# A Nanobody on a Bacterial PIN Domain Protein: A Case Study in Recognition

The target is a PIN domain protein from Bacteria, and the binder is a nanobody. Residues are numbered sequentially along each chain as shown.

Target sequence: MLRVVLDTNVFVSAFLTGGIAEEVIRKWQKGKITLITTKEILLEIIGVLYRLQVSEYHIKRLIRLIHQKAKIVKPNFKVEICRDPMDNKFIECAIKGNAKVIITADKDLLIIGEYKNIIILKAKEFLEKFDKLE

Starting nanobody, the first baseline: QVQLQESGGGLVQPGGSLRLSCSASGSNFFILVMGWYRQALGKQRELVANIDAFDSEEYIDSVKGRFTISRDNAKNMVYLQMNSLKPEDTAVYFCNAKAVFRGSGRGSTDYWGQGTQVTVSS

Modelled complex:
Amino acid sequence: MLRVVLDTNVFVSAFLTGGIAEEVIRKWQKGKITLITTKEILLEIIGVLYRLQVSEYHIKRLIRLIHQKAKIVKPNFKVEICRDPMDNKFIECAIKGNAKVIITADKDLLIIGEYKNIIILKAKEFLEKFDKLE
Amino acid sequence: QVQLQESGGGLVQPGGSLRLSCSASGSNFFILVMGWYRQALGKQRELVANIDAFDSEEYIDSVKGRFTISRDNAKNMVYLQMNSLKPEDTAVYFCNAKAVFRGSGRGSTDYWGQGTQVTVSS
Repeated sequence: MLRVVLDTNVFVSAFLTGGIAEEVIRKWQKGKITLITTKEILLEIIGVLYRLQVSEYHIKRLIRLIHQKAKIVKPNFKVEICRDPMDNKFIECAIKGNAKVIITADKDLLIIGEYKNIIILKAKEFLEKFDKLE
Repeated sequence: QVQLQESGGGLVQPGGSLRLSCSASGSNFFILVMGWYRQALGKQRELVANIDAFDSEEYIDSVKGRFTISRDNAKNMVYLQMNSLKPEDTAVYFCNAKAVFRGSGRGSTDYWGQGTQVTVSS
């Protein structure tokens, strides 16, 4: 099963606006991909959702879904390859969780393109290439 | 603003137990992480245990197996059950919460209680 990391804004966009980001989340909910994440990334997602006035009901529902269906990893190393140091956590997550893909809209991550056989894609590109990435 | 109130400290003999409590109050906040730090006389404040919004617990090695953190989400409470207490556990224990607020453009903010003294002596 394809192992995938989502950046914070892709996750947030799925909840607030839907569209392409929601289609990626739906694949995860249906068990078509394995979501790899860390405690740090999850707390960032929840913090952003709360600040953007998402209801506590939806946040608690998300927390339950993550407990049931996500793989949480704990990287014990640091990388320093991103122009924005705050983005290195997604690379660390992907390495620790042996993920094949990072899905992001962040230009600083996208400019890397690929790192240690981890492919960095926009959500639309991921969906278009999904059958080949299996 | 979040206000934290600790209780449950005191004097206890080695091998004894104490239970610390901390309540968080305020409006329009969400707690991402809540927990306990301690500061012994002449030493720096150190993490003891925390628990996050996903119920993930973290402990320093010196308290593993002896201390248990827990929370009550409905009451915004966190508890630290301290068993098999040792003289080196003597310190002021501080409640900490990392919180976010509705409508804020900022990330999380740390809040601290005033501290409660725990003394373990024979």

Everything reported here, structures and outcomes alike, was computed by a model that predicts structures and scores interfaces; nothing was measured in an assay.

## CDR3 beside R51

The first step was R106E, in CDR3 of the binder. As a result of this mutation, predicted affinity held at about the baseline level. R106 had made a hydrogen bond to the target's R51 through its own backbone, and E106 made the same bond. That may be why reversing the side chain's charge mattered so little. Elsewhere, the binder's E58 lost its salt bridge with the target's K39, a loss that did not show in the outcome. The starting nanobody remained the baseline.

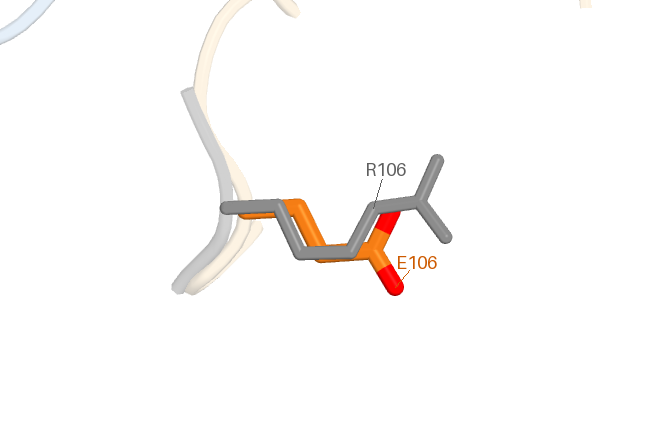
Close-up of R106E, with the old side chain in gray and the new one in orange; target residues are blue in these views, though none lies close enough to be drawn here. Dashes in these pictures mark polar contacts in a single prediction; only those that persist from model to model count as bonds in the text.

## CDR2 over K39 and the hydrophobic helices

The next step combined F54L + S56D, both in CDR2. With this pair, the binder was predicted to bind the target more tightly than the baseline. F54 had packed against a greasy group on the target: L42, L43, I46, I63 and I66. L54 kept L42, L43 and I63, and added contact with the side chain of K39. S56 had made no lasting contact, whereas D56 packed against K39 and formed a salt bridge with it. The new negative charge facing a lysine probably helped, but the mutations came together and their shares cannot be separated. Among the neighbors, V100 gained contact with R51 and F30 lost I59. L54 and D56 were carried forward in the new baseline.

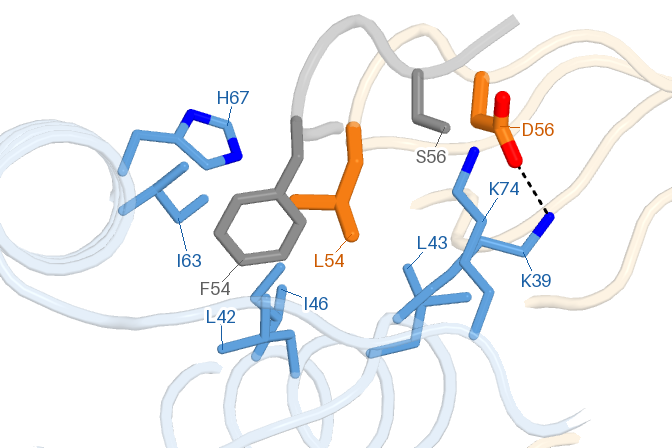
Close-up of F54L + S56D, with K39, L42, L43, I46, I63, H67 and K74 of the target.

D52I came next, also in CDR2. The binder with this mutation was expected to bind the target far less avidly than the baseline. D52 had packed against K39 and L43 and formed a salt bridge with K39. The model could not place I52 with confidence. Isoleucine carries no charge, so it could not have replaced the salt bridge, which probably accounts for at least part of the loss. The baseline kept D52.

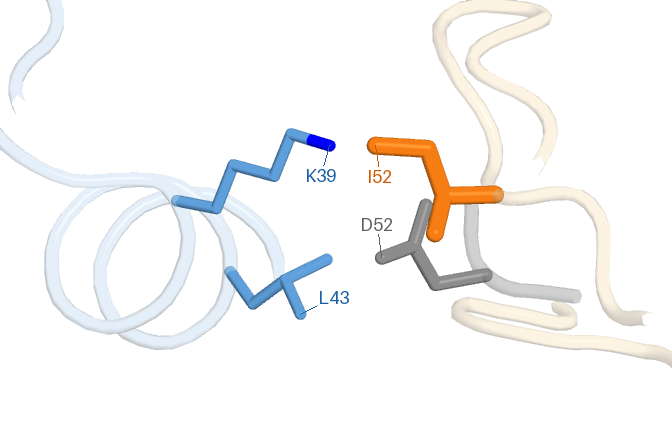
Close-up of D52I, with K39 and L43 of the target.

## Further along CDR3

The following step was G107L, near the end of CDR3. Carrying this mutation, the binder formed a predicted interaction with the target that was weaker than the baseline's. G107 had only grazed R51, and L107 did no more. Leucine is much bulkier than glycine, but the contacts do not show how that size caused harm. G107 was retained.

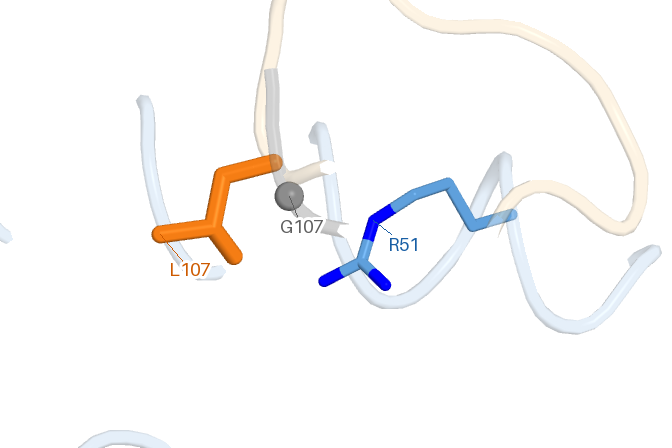
Close-up of G107L, with R51 of the target.

Then D52E + A53V + R106D changed CDR2 and CDR3 at once. As a result of these mutations, predicted affinity decreased greatly. Before the change, D52 held K39 and touched L43, A53 lightly touched L43, and the backbone of R106 bonded to R51. None of the three replacements was placed confidently. Glutamate keeps the negative charge of aspartate but is longer, so it may not have fitted the same space beside K39. The combination leaves the blame undivided, and the baseline did not change.

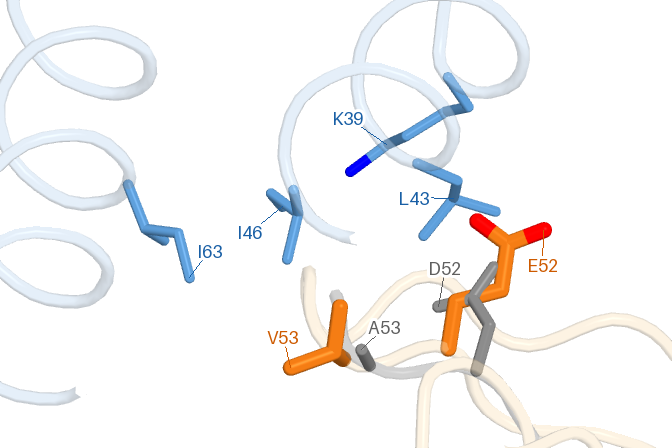
Close-up of D52E + A53V, with K39, L43, I46 and I63 of the target.

S104R was tried next, in CDR3. With this mutation, the binder was predicted to bind the target far more loosely than the baseline. S104 had made slight contact with R51; R104 made no lasting contact with the target. Placing a large, positively charged side chain near another arginine probably introduced repulsion. S104 stayed in the baseline.

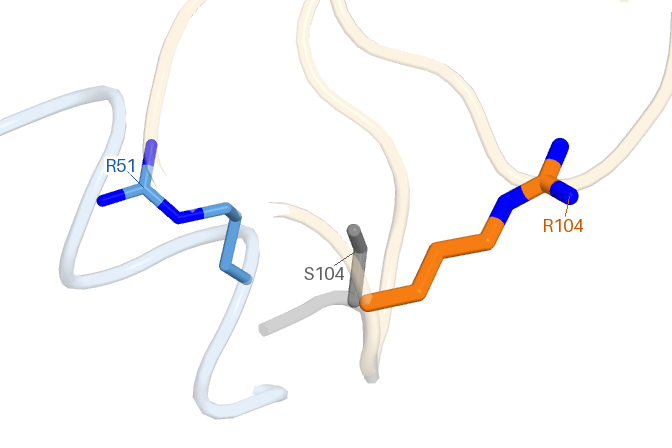
Close-up of S104R, with R51 of the target.

The next step, F101Y + S104N + R106T, altered three CDR3 positions. The binder with these mutations was expected to bind the target less avidly than the baseline. Yet the listed contacts hardly moved: residue 101 still brushed Y50 and R51, residue 104 still brushed R51, and residue 106 still bonded to R51 through its backbone. The contacts therefore do not explain the decline, nor do they show which mutation caused it. All three original residues were kept.

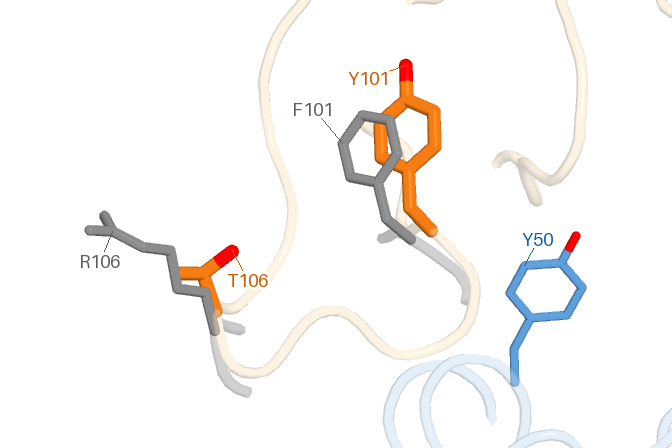
Close-up of F101Y + R106T, with Y50 of the target.

## Across all three loops

N28G + A53V + S108P placed one mutation in each CDR. Carrying them, the binder formed a predicted interaction with the target that was stronger than the baseline's. N28 had lightly touched Y50; G28 made a backbone hydrogen bond to it. A53 had touched L43, while V53 packed against I63. Residue 108 had no lasting target contact before or after. G105 also gained a backbone hydrogen bond to R51. Valine's larger nonpolar side chain plausibly suited the greasy surface, but the individual contributions remain unknown. G28, V53 and P108 joined the baseline.

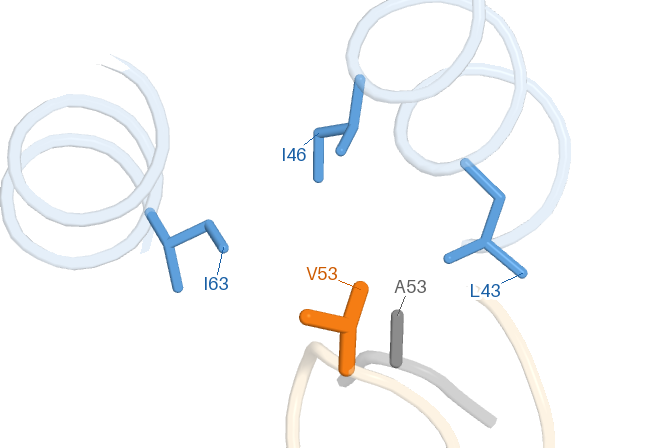
Close-up of A53V, with L43, I46 and I63 of the target.

The next step was F29I + R102S + G103D, in CDR1 and CDR3. As a result of these mutations, predicted affinity decreased greatly. In the baseline, the backbone of F29 bonded to Y50, and G103 shared a backbone-to-backbone hydrogen bond with R51. R102 packed against Y50 and Q53, while its side chain bonded to the backbone of Q53 and V54. None of the new residues was confidently placed. Serine is shorter than arginine and uncharged, so it probably could not replace all those contacts, though the other two mutations may also have contributed. The baseline stood.

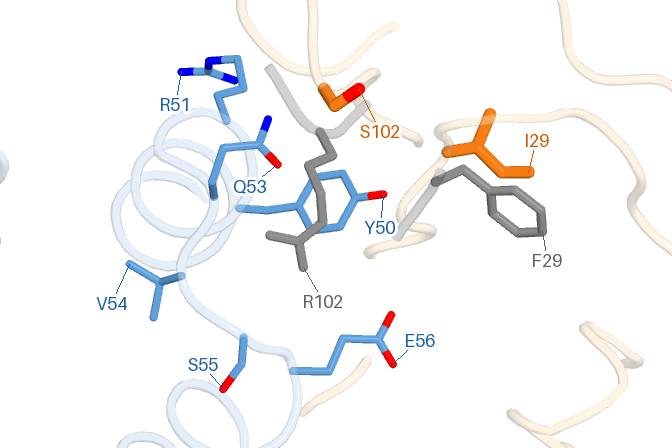
Close-up of F29I + R102S, with Y50, R51, Q53, V54, S55 and E56 of the target.

F29L + D52N + R106F followed. With these mutations, the binder was predicted to bind the target far more loosely than the baseline. The backbone bonds of F29 to Y50 and of R106 to R51 were no longer confidently modelled, nor was the contact of residue 52 with K39 and L43. Asparagine is close to aspartate in size but neutral, so it could not form the salt bridge with K39. That is a likely contributor, not an isolated cause. None of the three was carried forward.

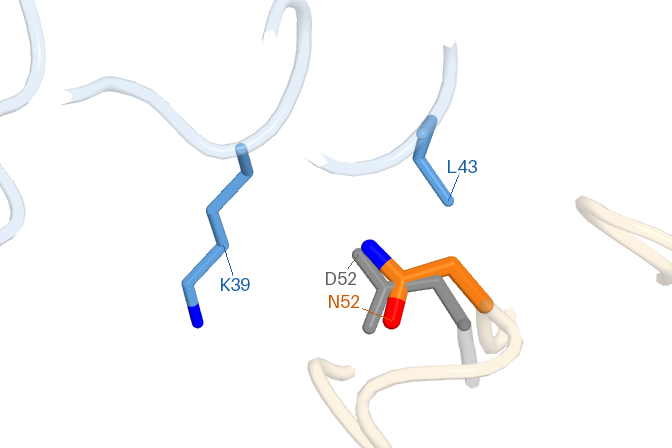
Close-up of D52N, with K39 and L43 of the target.

Next came F29L + D52L + S104Y. The binder with these mutations was expected to bind the target far less avidly than the baseline. Again the model gave no trustworthy placement for the new residues, where the baseline had the F29 backbone bond to Y50, the D52 salt bridge with K39 and a light touch of S104 on R51. Leucine, like isoleucine, has no charge to offer K39, which may explain part of the drop. The baseline was unchanged.

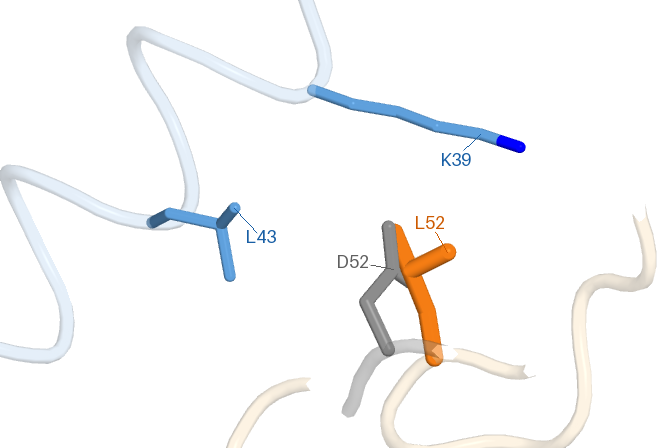
Close-up of D52L, with K39 and L43 of the target.

## CDR1 against Y50 and I59

F30M was a single mutation in CDR1. Carrying it, the binder formed a predicted interaction with the target that was stronger than the baseline's. F30 had packed against I46, Y50, E56 and I59; M30 kept all but I46. The binder's V53 and L54 took up contact with I46, while L32 gave it up. Methionine is nonpolar but lacks phenylalanine's ring, and this change of shape may have let the CDR2 side chains share the surface better. M30 entered the baseline.

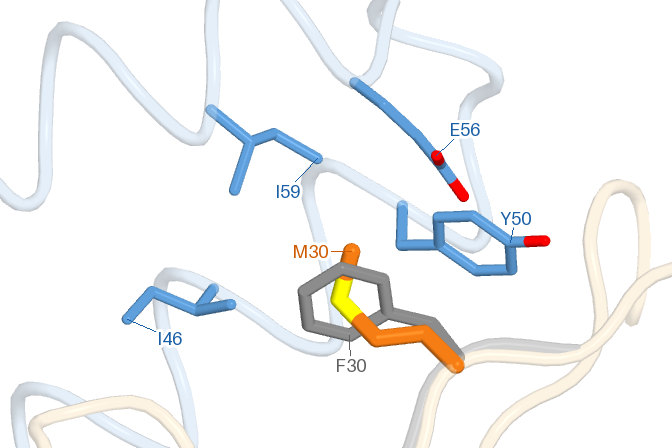
Close-up of F30M, with I46, Y50, E56 and I59 of the target.

## R102 and its neighbors

L54S + R102K came next, in CDR2 and CDR3. As a result of these mutations, predicted affinity decreased greatly. L54 had packed against L42, L43, I46 and I63, with a backbone hydrogen bond to H67; S54 only skimmed L42, I63 and H67. K102 kept its packing on Y50 but lost Q53 and the hydrogen bonds to the backbone of Q53 and V54. Serine is small and polar, a poor substitute for leucine on a greasy surface, so both sites may have contributed. L54 and R102 were retained.

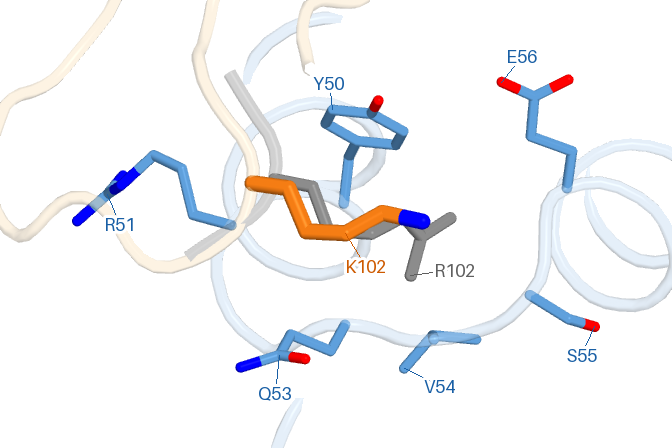
Close-up of R102K, with Y50, R51, Q53, V54, S55 and E56 of the target.

R102F + S104E then changed two CDR3 positions. With these mutations, the binder was predicted to bind the target far more loosely than the baseline. F102 still packed against Y50 and Q53, but the side-chain hydrogen bonds to the backbone of Q53 and V54 were gone. S104 had bonded to R51 through its backbone, and E104 merely touched that residue. L54 gained contact with K39. Phenylalanine's side chain cannot form the hydrogen bonds that arginine's did, a probable part of the loss. The baseline kept R102 and S104.

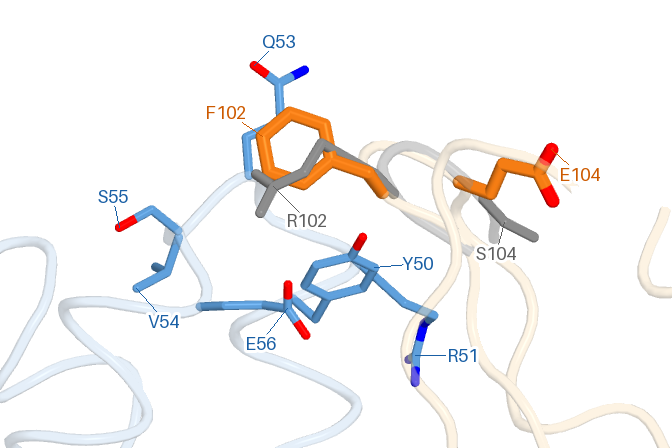
Close-up of R102F + S104E, with Y50, R51, Q53, V54, S55 and E56 of the target.

## Where CDR1 meets CDR2

The last step was L32V + D52E + V53Y. The binder with these mutations was expected to bind the target far less avidly than the baseline. L32 had packed against G47, V53 against I46, and D52 against K39 and L43 with its salt bridge to K39. None of the replacements was confidently placed. Tyrosine is much larger than valine and may have crowded its site, but the three effects cannot be separated. The baseline was left as it was.

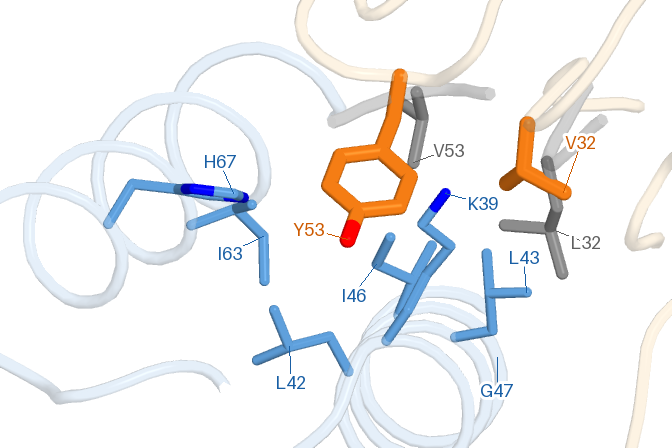
Close-up of L32V + V53Y, with K39, L42, L43, I46, G47, I63 and H67 of the target.

The overall best was therefore the design carrying N28G + F30M + A53V + F54L + S56D + S108P, predicted to bind far better than the starting nanobody.

Final nanobody: QVQLQESGGGLVQPGGSLRLSCSASGSGFMILVMGWYRQALGKQRELVANIDVLDDEEYIDSVKGRFTISRDNAKNMVYLQMNSLKPEDTAVYFCNAKAVFRGSGRGPTDYWGQGTQVTVSS

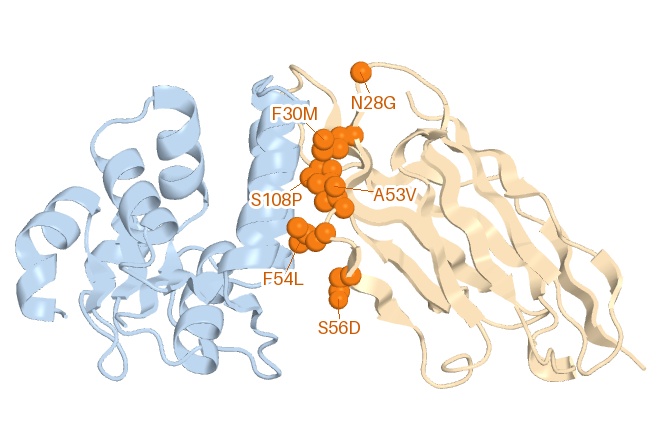
The whole final complex, with the target in pale blue, the binder in pale orange, and the side chains that differ from the start as orange spheres.

## What this target wants from a binder

The predictions favor a negative charge facing K39. Aspartate at binder position 52 is the clearest case: isoleucine alone was far worse, and asparagine, leucine and glutamate all appeared in combinations that fared badly. D56 adds a second salt bridge to K39, though it arrived together with F54L.

Beside that charge, the surface formed by L42, L43, I46 and I63 favors fitted nonpolar side chains. Leucine at 54 and valine at 53 belong to the best design, while serine at 54 and tyrosine at 53 came in losing combinations. At position 30, methionine was favored over phenylalanine against Y50, E56 and I59.

In CDR3, R102 appears to matter for both packing and side-chain hydrogen bonds. Serine, lysine and phenylalanine each accompanied large losses, always with other mutations. Near R51, the predictions favor keeping S104 small and avoiding arginine there; G107 is better left as glycine. Position 106 tolerated glutamate, consistent with its backbone contact. The backbone contacts of F29 and G103 merit caution, but neither position was tested alone.